Biochemist: The target is an ECF-subfamily RNA polymerase sigma-70 factor from Thalassobaculum, and the binder is an 81-residue minibinder.

The target sequence is: MVTSSEILDHVHQLRRYARLLCGSPVGADDLVQATLEKAVRNAGRFVDGRNLRVWLFSIMHNTFRSTIRESRSRRDRETSWFAHAASTVAGGQEASVELSRVLGAIAQLPPQQREVLLLVSVEGFGTDEIALAMDIPVGTVRSRLARGREALRRLLEDDDSSVTPFTVVGGRDVH

The starting design is: SNELLSEEEPLDALFQAAVVWGMYLILSRGKTLDEALALIRKELEKVVAASPQPKEATETLMALVEAQLKQKIEVDKAENQ

Computed backbone of the complex, before any changes:
Amino acid sequence: MVTSSEILDHVHQLRRYARLLCGSPVGADDLVQATLEKAVRNAGRFVDGRNLRVWLFSIMHNTFRSTIRESRSRRDRETSWFAHAASTVAGGQEASVELSRVLGAIAQLPPQQREVLLLVSVEGFGTDEIALAMDIPVGTVRSRLARGREALRRLLEDDDSSVTPFTVVGGRDVH
Amino acid sequence: SNELLSEEEPLDALFQAAVVWGMYLILSRGKTLDEALALIRKELEKVVAASPQPKEATETLMALVEAQLKQKIEVDKAENQ
Repeated sequence: MVTSSEILDHVHQLRRYARLLCGSPVGADDLVQATLEKAVRNAGRFVDGRNLRVWLFSIMHNTFRSTIRESRSRRDRETSWFAHAASTVAGGQEASVELSRVLGAIAQLPPQQREVLLLVSVEGFGTDEIALAMDIPVGTVRSRLARGREALRRLLEDDDSSVTPFTVVGGRDVH
Repeated sequence: SNELLSEEEPLDALFQAAVVWGMYLILSRGKTLDEALALIRKELEKVVAASPQPKEATETLMALVEAQLKQKIEVDKAENQ
């Protein structure tokens, strides 16, 4: 029922999610390729009325778990994509303190909270859709989202009220 | 294509940060969409100031951010119905 063309229309979204899961450029591209291969191979099993984005993200999540154990991705957490981008944005002459603080805050979130936060905030998933894609209770999704938002709020409010000692260039109050 | 944070990839992270910050401003700080977009624009202008065409870069990024925030707000309304 779903075509290869329809699946490929989601490559940018899959790339964003893969980078979040892997924290490594090499792993993310491999995960996208594996996901697309499985999606195309199983395209006849896609059930009409299901959300294609949810189906594709569930394939990617299951592929990630089967090829990379979550407890073994520790080495990539502290070199995450967002932490590197925060350093890059902070290095300019007219660095955005606010955007650097946001990138740094995203990098500091616990991985499971960051995943749900980005799926809701950037990818536009509903909490029921995330629960289906990750095969977890919707209450767990809602609690991760709430905690992720609270952690983000706390990190951004703390930075607003003080100069942070870690590596943020131009850490003045910009209220 | 193998490097996560090549020169194009910082712009993708910047886009995601702007969207996350926009939703935070709206949901947690009570800003309207227009207020959040004005704050985001101010910060994006700083980041792209050294680019060859900073006004065009700002407008391109703001169009993408606005489209995403509008879509996310519509999803939130539908989910809450």

Where do they meet?

Structural biologist: On a mostly helical site. All structures and binding outcomes here are computed predictions, not experimental measurements. The binder's first helix lies against a hydrophobic target surface that includes Leu99, Val102, Leu103, Ile106 and Leu152. Its second helix meets the target around Ser96, and its third reaches target Val122.

Biochemist: Is D12S a gain or a loss for binding?

Structural biologist: A predicted gain, so it becomes the working design. In the binder's first helix, Asp12 only grazes target Arg16, Arg19 and Trp81, and serine still grazes the latter two. These faint contacts don't explain the improvement.

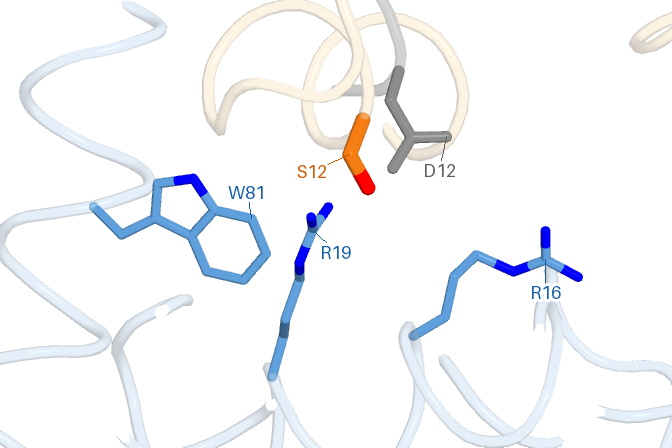
D12S near target Arg16, Arg19 and Trp81, with the old side chain gray, the new one orange and target residues blue. These views use one predicted model apiece and draw its polar contacts as dashes; some don't hold up in repeat predictions, and the text doesn't count them.

Biochemist: Would you expect A13Y/E43Y to help the binder engage?

Structural biologist: No, it should hinder engagement severely, and the working design stays. Binder Ala13 sits close to target Phe82, Ala85 and Leu103, while binder Glu43 hydrogen-bonds to target Ser96 and rests against Glu98 and Leu99. The variant cannot be placed reliably. The bulky rings may crowd the interface, but neither substitution can be blamed separately.

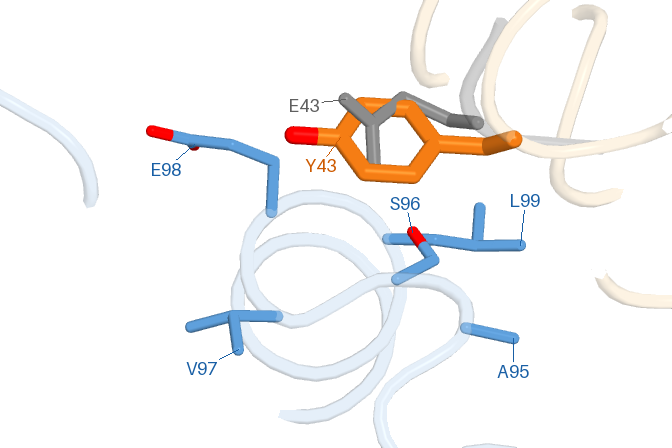
E43Y with target Ser96, Glu98 and Leu99.

Biochemist: What does A17L do to affinity?

Structural biologist: It lowers predicted affinity sharply and is dropped. Binder Ala17, midway along the first helix, nestles against target Val102 and Leu103. With leucine, no dependable binding arrangement emerges. The surface suits hydrophobic groups, but probably leaves room here for little more than a methyl.

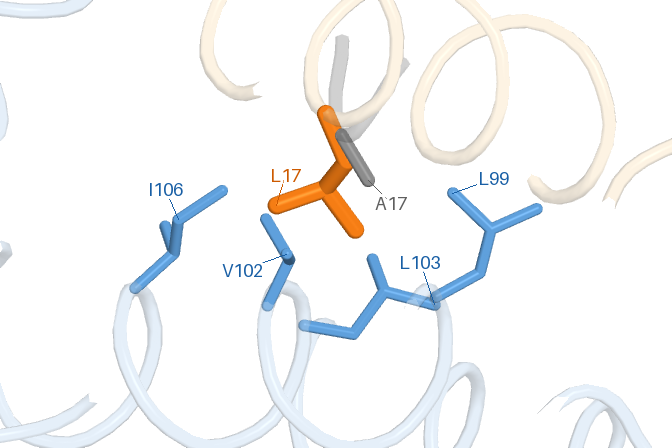
A17L laid onto the earlier design's pose, with target Leu99, Val102, Leu103 and Ile106.

Biochemist: In your view, is P10F/V47A a gain or a loss?

Structural biologist: A gain in the prediction, and both carry forward. Binder Pro10 only brushes target Trp81, whereas Phe10 lies against target Thr88 and Val89. In the binder's second helix, Val47 gives up its contact with that same Val89, leaving Ala47 loosely near target Ser96 and Leu99. Binder Leu5 also settles onto target Trp81, His84 and Ala85. The ring may take over space the valine vacates, though this step doesn't separate their effects.

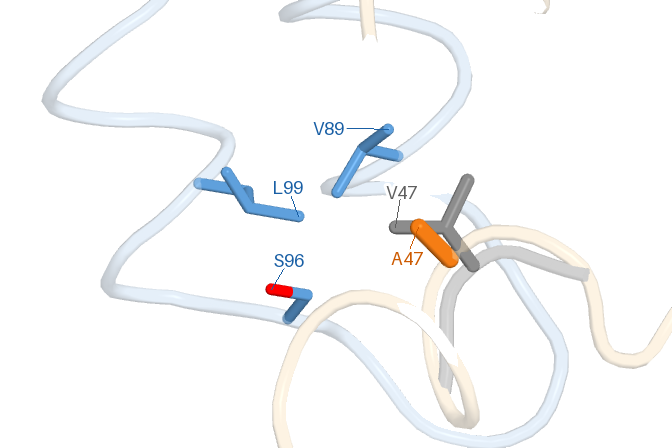
V47A with target Val89, Ser96 and Leu99, the old binder laid onto the new pose.

Biochemist: Should V20R/G30S/E59W help engagement?

Structural biologist: No, it is expected to hinder it greatly, and none is kept. Binder Val20 sits against target Ile106 and Leu152, while the binder's loop Gly30 and third-helix Glu59 make no lasting contact. The variant has no trustworthy placement. Forcing a long, charged arginine into a hydrophobic patch is the likeliest cause, though it isn't isolated.

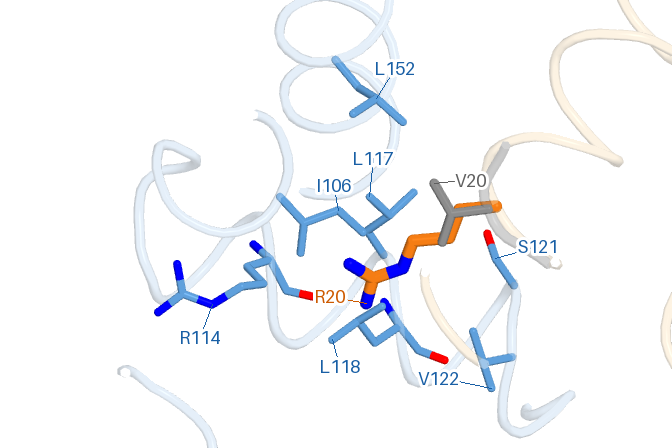
V20R laid onto the earlier design's pose, with target Ile106, Leu117 and Leu152.

Biochemist: How does E43G/K46N/A47V affect affinity?

Structural biologist: Predicted affinity falls steeply, so the working design stands. All three lie in the binder's second helix. Gly43 loses glutamate's hydrogen bond to target Ser96 and its close fit against Glu98 and Leu99. Binder Asn46 hydrogen-bonds to target Ser96, where lysine leans on both Ser96 and Glu94, and binder Val47 regains target Val89. Target Leu99 loses binder Leu44 but gains Trp21. Apparently the new contacts don't compensate, and glycine may also loosen the helix.

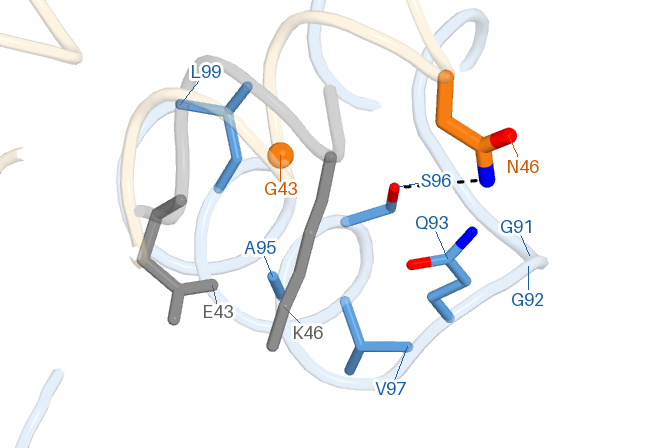
E43G/K46N with target Ala95, Ser96 and Leu99.

Biochemist: Does S12V come out as a gain or a loss?

Structural biologist: Neither; it is a predicted wash, and serine stays. In the working design, binder Ser12 now hydrogen-bonds to the backbone of target Leu20. Valine cannot, and merely skims target Trp81. New contacts from binder Tyr24 to target Glu157 and binder Ala50 to target Ala95 may offset that, or the bond may matter little.

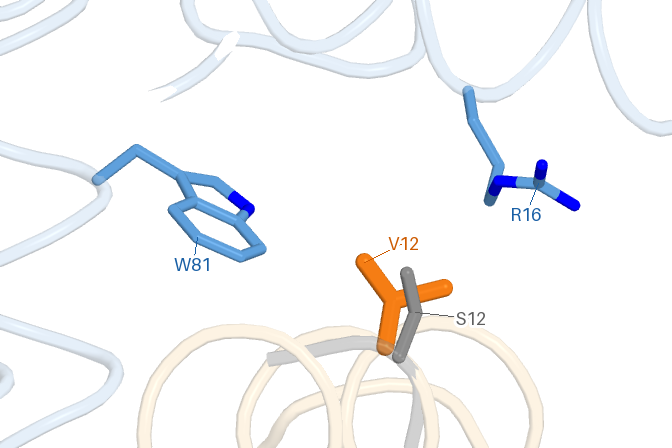
S12V with target Arg16 and Trp81, the old binder laid onto the new pose.

Biochemist: Would you expect E43L/A63L to help?

Structural biologist: No, modelled engagement is much poorer, and both are dropped. Binder Leu43 still meets target Glu98, but lacks glutamate's bond to Ser96 and contact with Leu99. In the binder's third helix, Leu63 reaches target Arg53 and Phe57, where alanine has no steady partner. Among other changes, binder Val20 loses target Leu152, and target Leu99 trades binder Leu44 for Leu14. Either substitution could be unsettling the central fit.

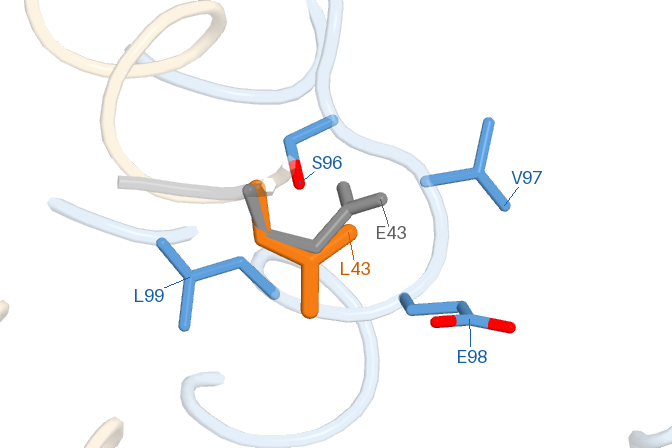
E43L with target Ser96, Glu98 and Leu99.

Biochemist: What does L14F/A57G do to affinity?

Structural biologist: It lowers computed affinity and isn't kept. Binder Leu14 lightly touches target Val89 and Leu99, and phenylalanine presses more fully on Leu99. But the binder shifts, parting its Leu5 from target His84 and its Val19 from target Val122. Binder position 57 has no steady contact either way. The ring may displace the binder, or glycine may weaken its third helix.

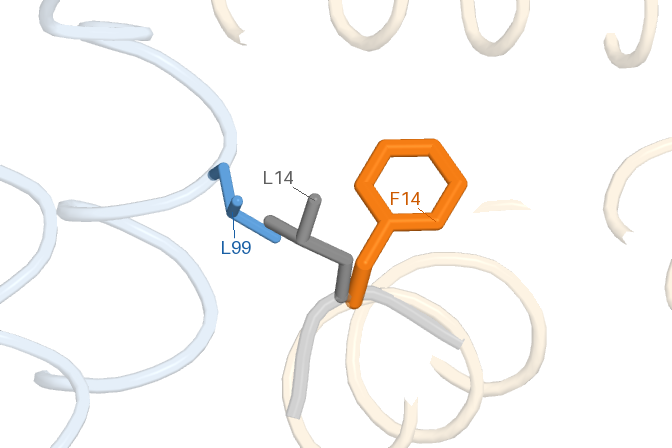
L14F with target Leu99, the old binder laid onto the new pose.

Biochemist: Is S12D a gain or a loss?

Structural biologist: A predicted gain, and it joins the working design. The binder shifts, and its Asp12 replaces serine's bond to the target backbone with salt bridges to target Arg16 and Arg19. Binder Glu9 also pairs with target Arg19, and binder Lys72 is no longer near the like-charged target Arg149. This reverses the first step, where aspartate hardly reaches those arginines. Plausibly, the intervening P10F/V47A lets the binder sit where the charge is useful.

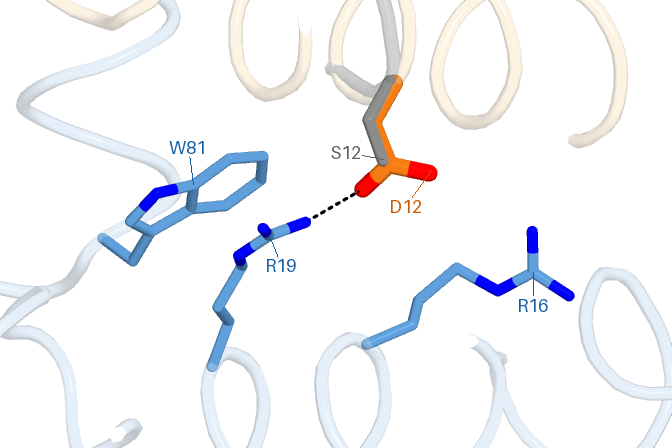
S12D with target Arg16, Arg19 and Trp81, the old binder laid onto the new pose.

Biochemist: Should Y24T/R29V help the binder engage?

Structural biologist: No, predicted engagement is about unchanged, so neither is adopted. Late in the binder's first helix, Tyr24 covers target Arg153, Leu156 and Glu157, a surface threonine scarcely reaches. Binder Arg29 forms a salt bridge with target Asp160, which valine loses. These contacts look useful but seem dispensable.

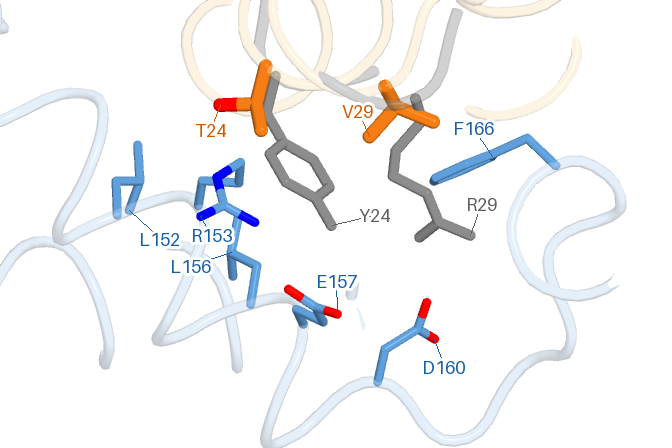
Y24T/R29V with target Arg153, Leu156, Glu157 and Asp160.

Biochemist: What happens to affinity with V75I?

Structural biologist: Nothing meaningful in the prediction, and valine stays. In the binder's third helix, Val75 has no steady partner, and the longer isoleucine just brushes target Gly124. Meanwhile binder Ala50 loses target Ala95, and binder Lys72 loses its hydrogen bond to the backbone of target Val120.

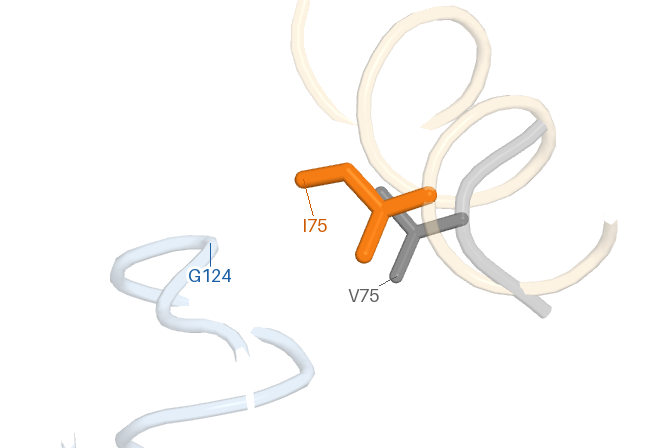
V75I with target Gly124.

Biochemist: Would you call Q71H a gain or a loss?

Structural biologist: A wash, as modelled, so glutamine remains. Binder Gln71, also in the third helix, makes no persistent contact, and histidine only skims target Gly124. Binder Asp12 fits less closely against target Arg16, at no evident cost.

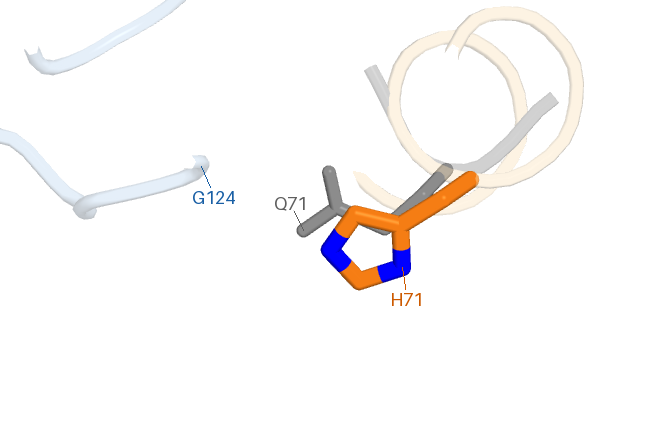
Q71H with target Gly124.

Biochemist: Would you expect L4P/K72N/V75I to help?

Structural biologist: Yes, it is predicted to help, and all three carry forward. Binder loop position 4 grazes target His84 as either residue. Binder Asn72 hydrogen-bonds to the target backbone at Ser121, where lysine uses Val120, and binder Ile75 now rests on target Gly124. The binder's Gln71 and Glu79 gain bonds to the target backbone at Gly124 and Thr127, while its Gln68 exchanges backbone bonds for packing against target Val122. The third helix seems to settle differently. Since V75I alone is neutral, the gain probably needs at least one of its companions.

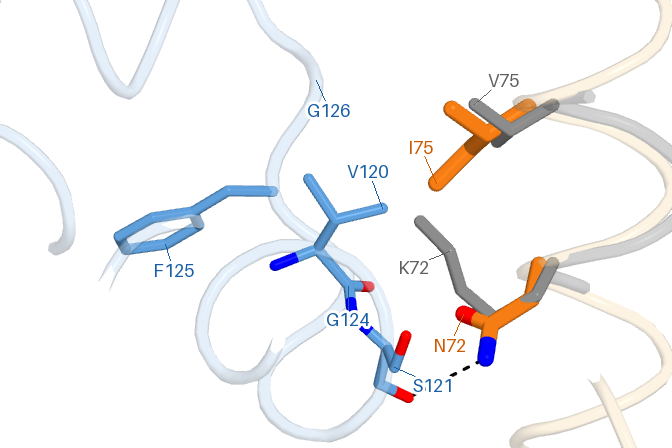
K72N/V75I with target Val120, Ser121 and Gly124.

Biochemist: What does F10Y/W21Y/I75L do to affinity?

Structural biologist: Expected affinity holds steady, and the working design is unchanged. Binder Tyr10 keeps target Thr88 and Val89, binder Tyr21 keeps target Glu98 and Val102 while adding Leu99, and binder Leu75 keeps target Gly124. Elsewhere, binder Tyr24 gains target Glu157, while binder Glu8 and Ala13 lose target Arg15 and Leu103, respectively. Similar side chains apparently do similar jobs here.

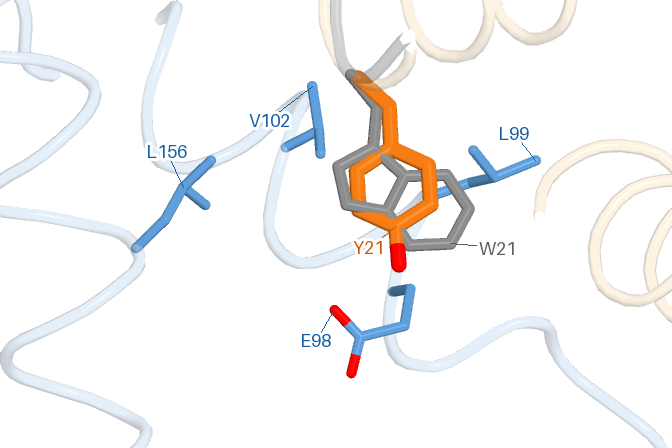
W21Y with target Glu98, Leu99 and Val102.

Biochemist: Is D12T/A13E/N72D a gain or a loss?

Structural biologist: A large predicted loss, so it is set aside. Binder Thr12 lacks aspartate's salt bridges to target Arg16 and Arg19. Binder Glu13 hydrogen-bonds to target Trp81, but brings charge against Ala85 and Leu103, where alanine offers Trp81 and Leu103 a methyl. Binder Asp72 stays against target Ser121 without asparagine's hydrogen bond, and binder Glu9 loses its bonds to target Arg19 and Trp81. Any of these could contribute.

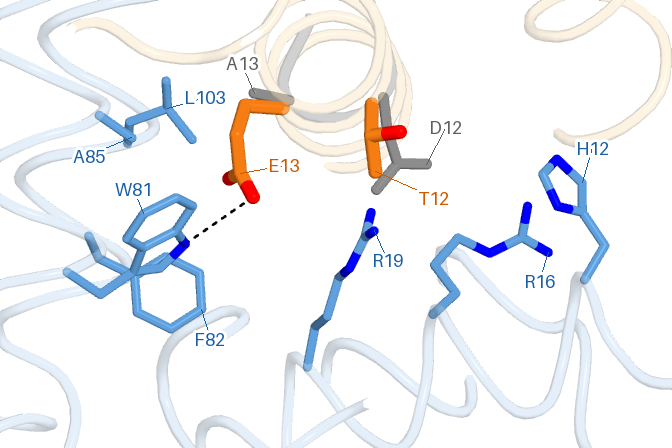
D12T/A13E with target Arg16, Arg19, Trp81, Ala85 and Leu103.

Biochemist: Which design comes out best overall?

Structural biologist: The one carrying L4P/P10F/V47A/K72N/V75I. It is predicted to bind far better than the start, with a confidently modelled interface.

Its sequence is: SNEPLSEEEFLDALFQAAVVWGMYLILSRGKTLDEALALIRKELEKAVAASPQPKEATETLMALVEAQLKQNIEIDKAENQ

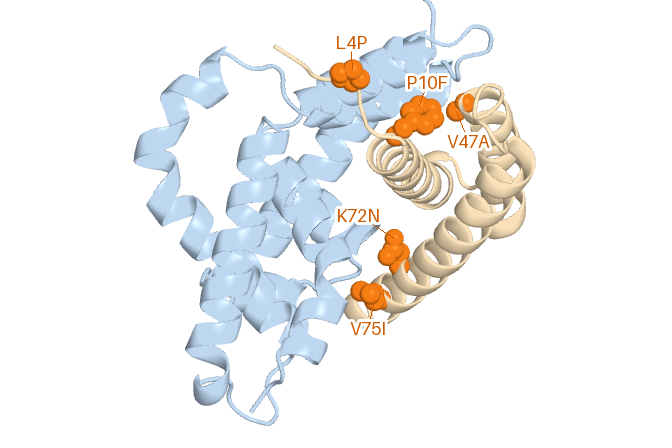
The whole final complex, with the target pale blue, the binder pale orange and side chains that differ from the start as orange spheres.

Biochemist: So what does this target want from a binder?

Structural biologist: The predictions favor a closely fitted hydrophobic face on the first helix. That means small alanines at binder positions 13 and 17 against target Leu103 and its neighbours, and binder Val20 against target Ile106 and Leu152. Aromatic rings suit binder positions 10 and 21, with some freedom in which ring, and Phe10 is favored alongside a small Ala47.

Around that face, they favor binder Glu9 and Asp12 by target Arg16 and Arg19, provided the pose lets the charges pair, and binder Glu43 bonding to target Ser96. On the binder's third helix, they favor Asn72 bonding to the target backbone, with isoleucine or leucine at 75.

They argue against extra bulk at binder position 17. Bulk or charge at 13, charge at 20 and replacing Glu43 also look worth avoiding, although those warnings come only from combined substitutions.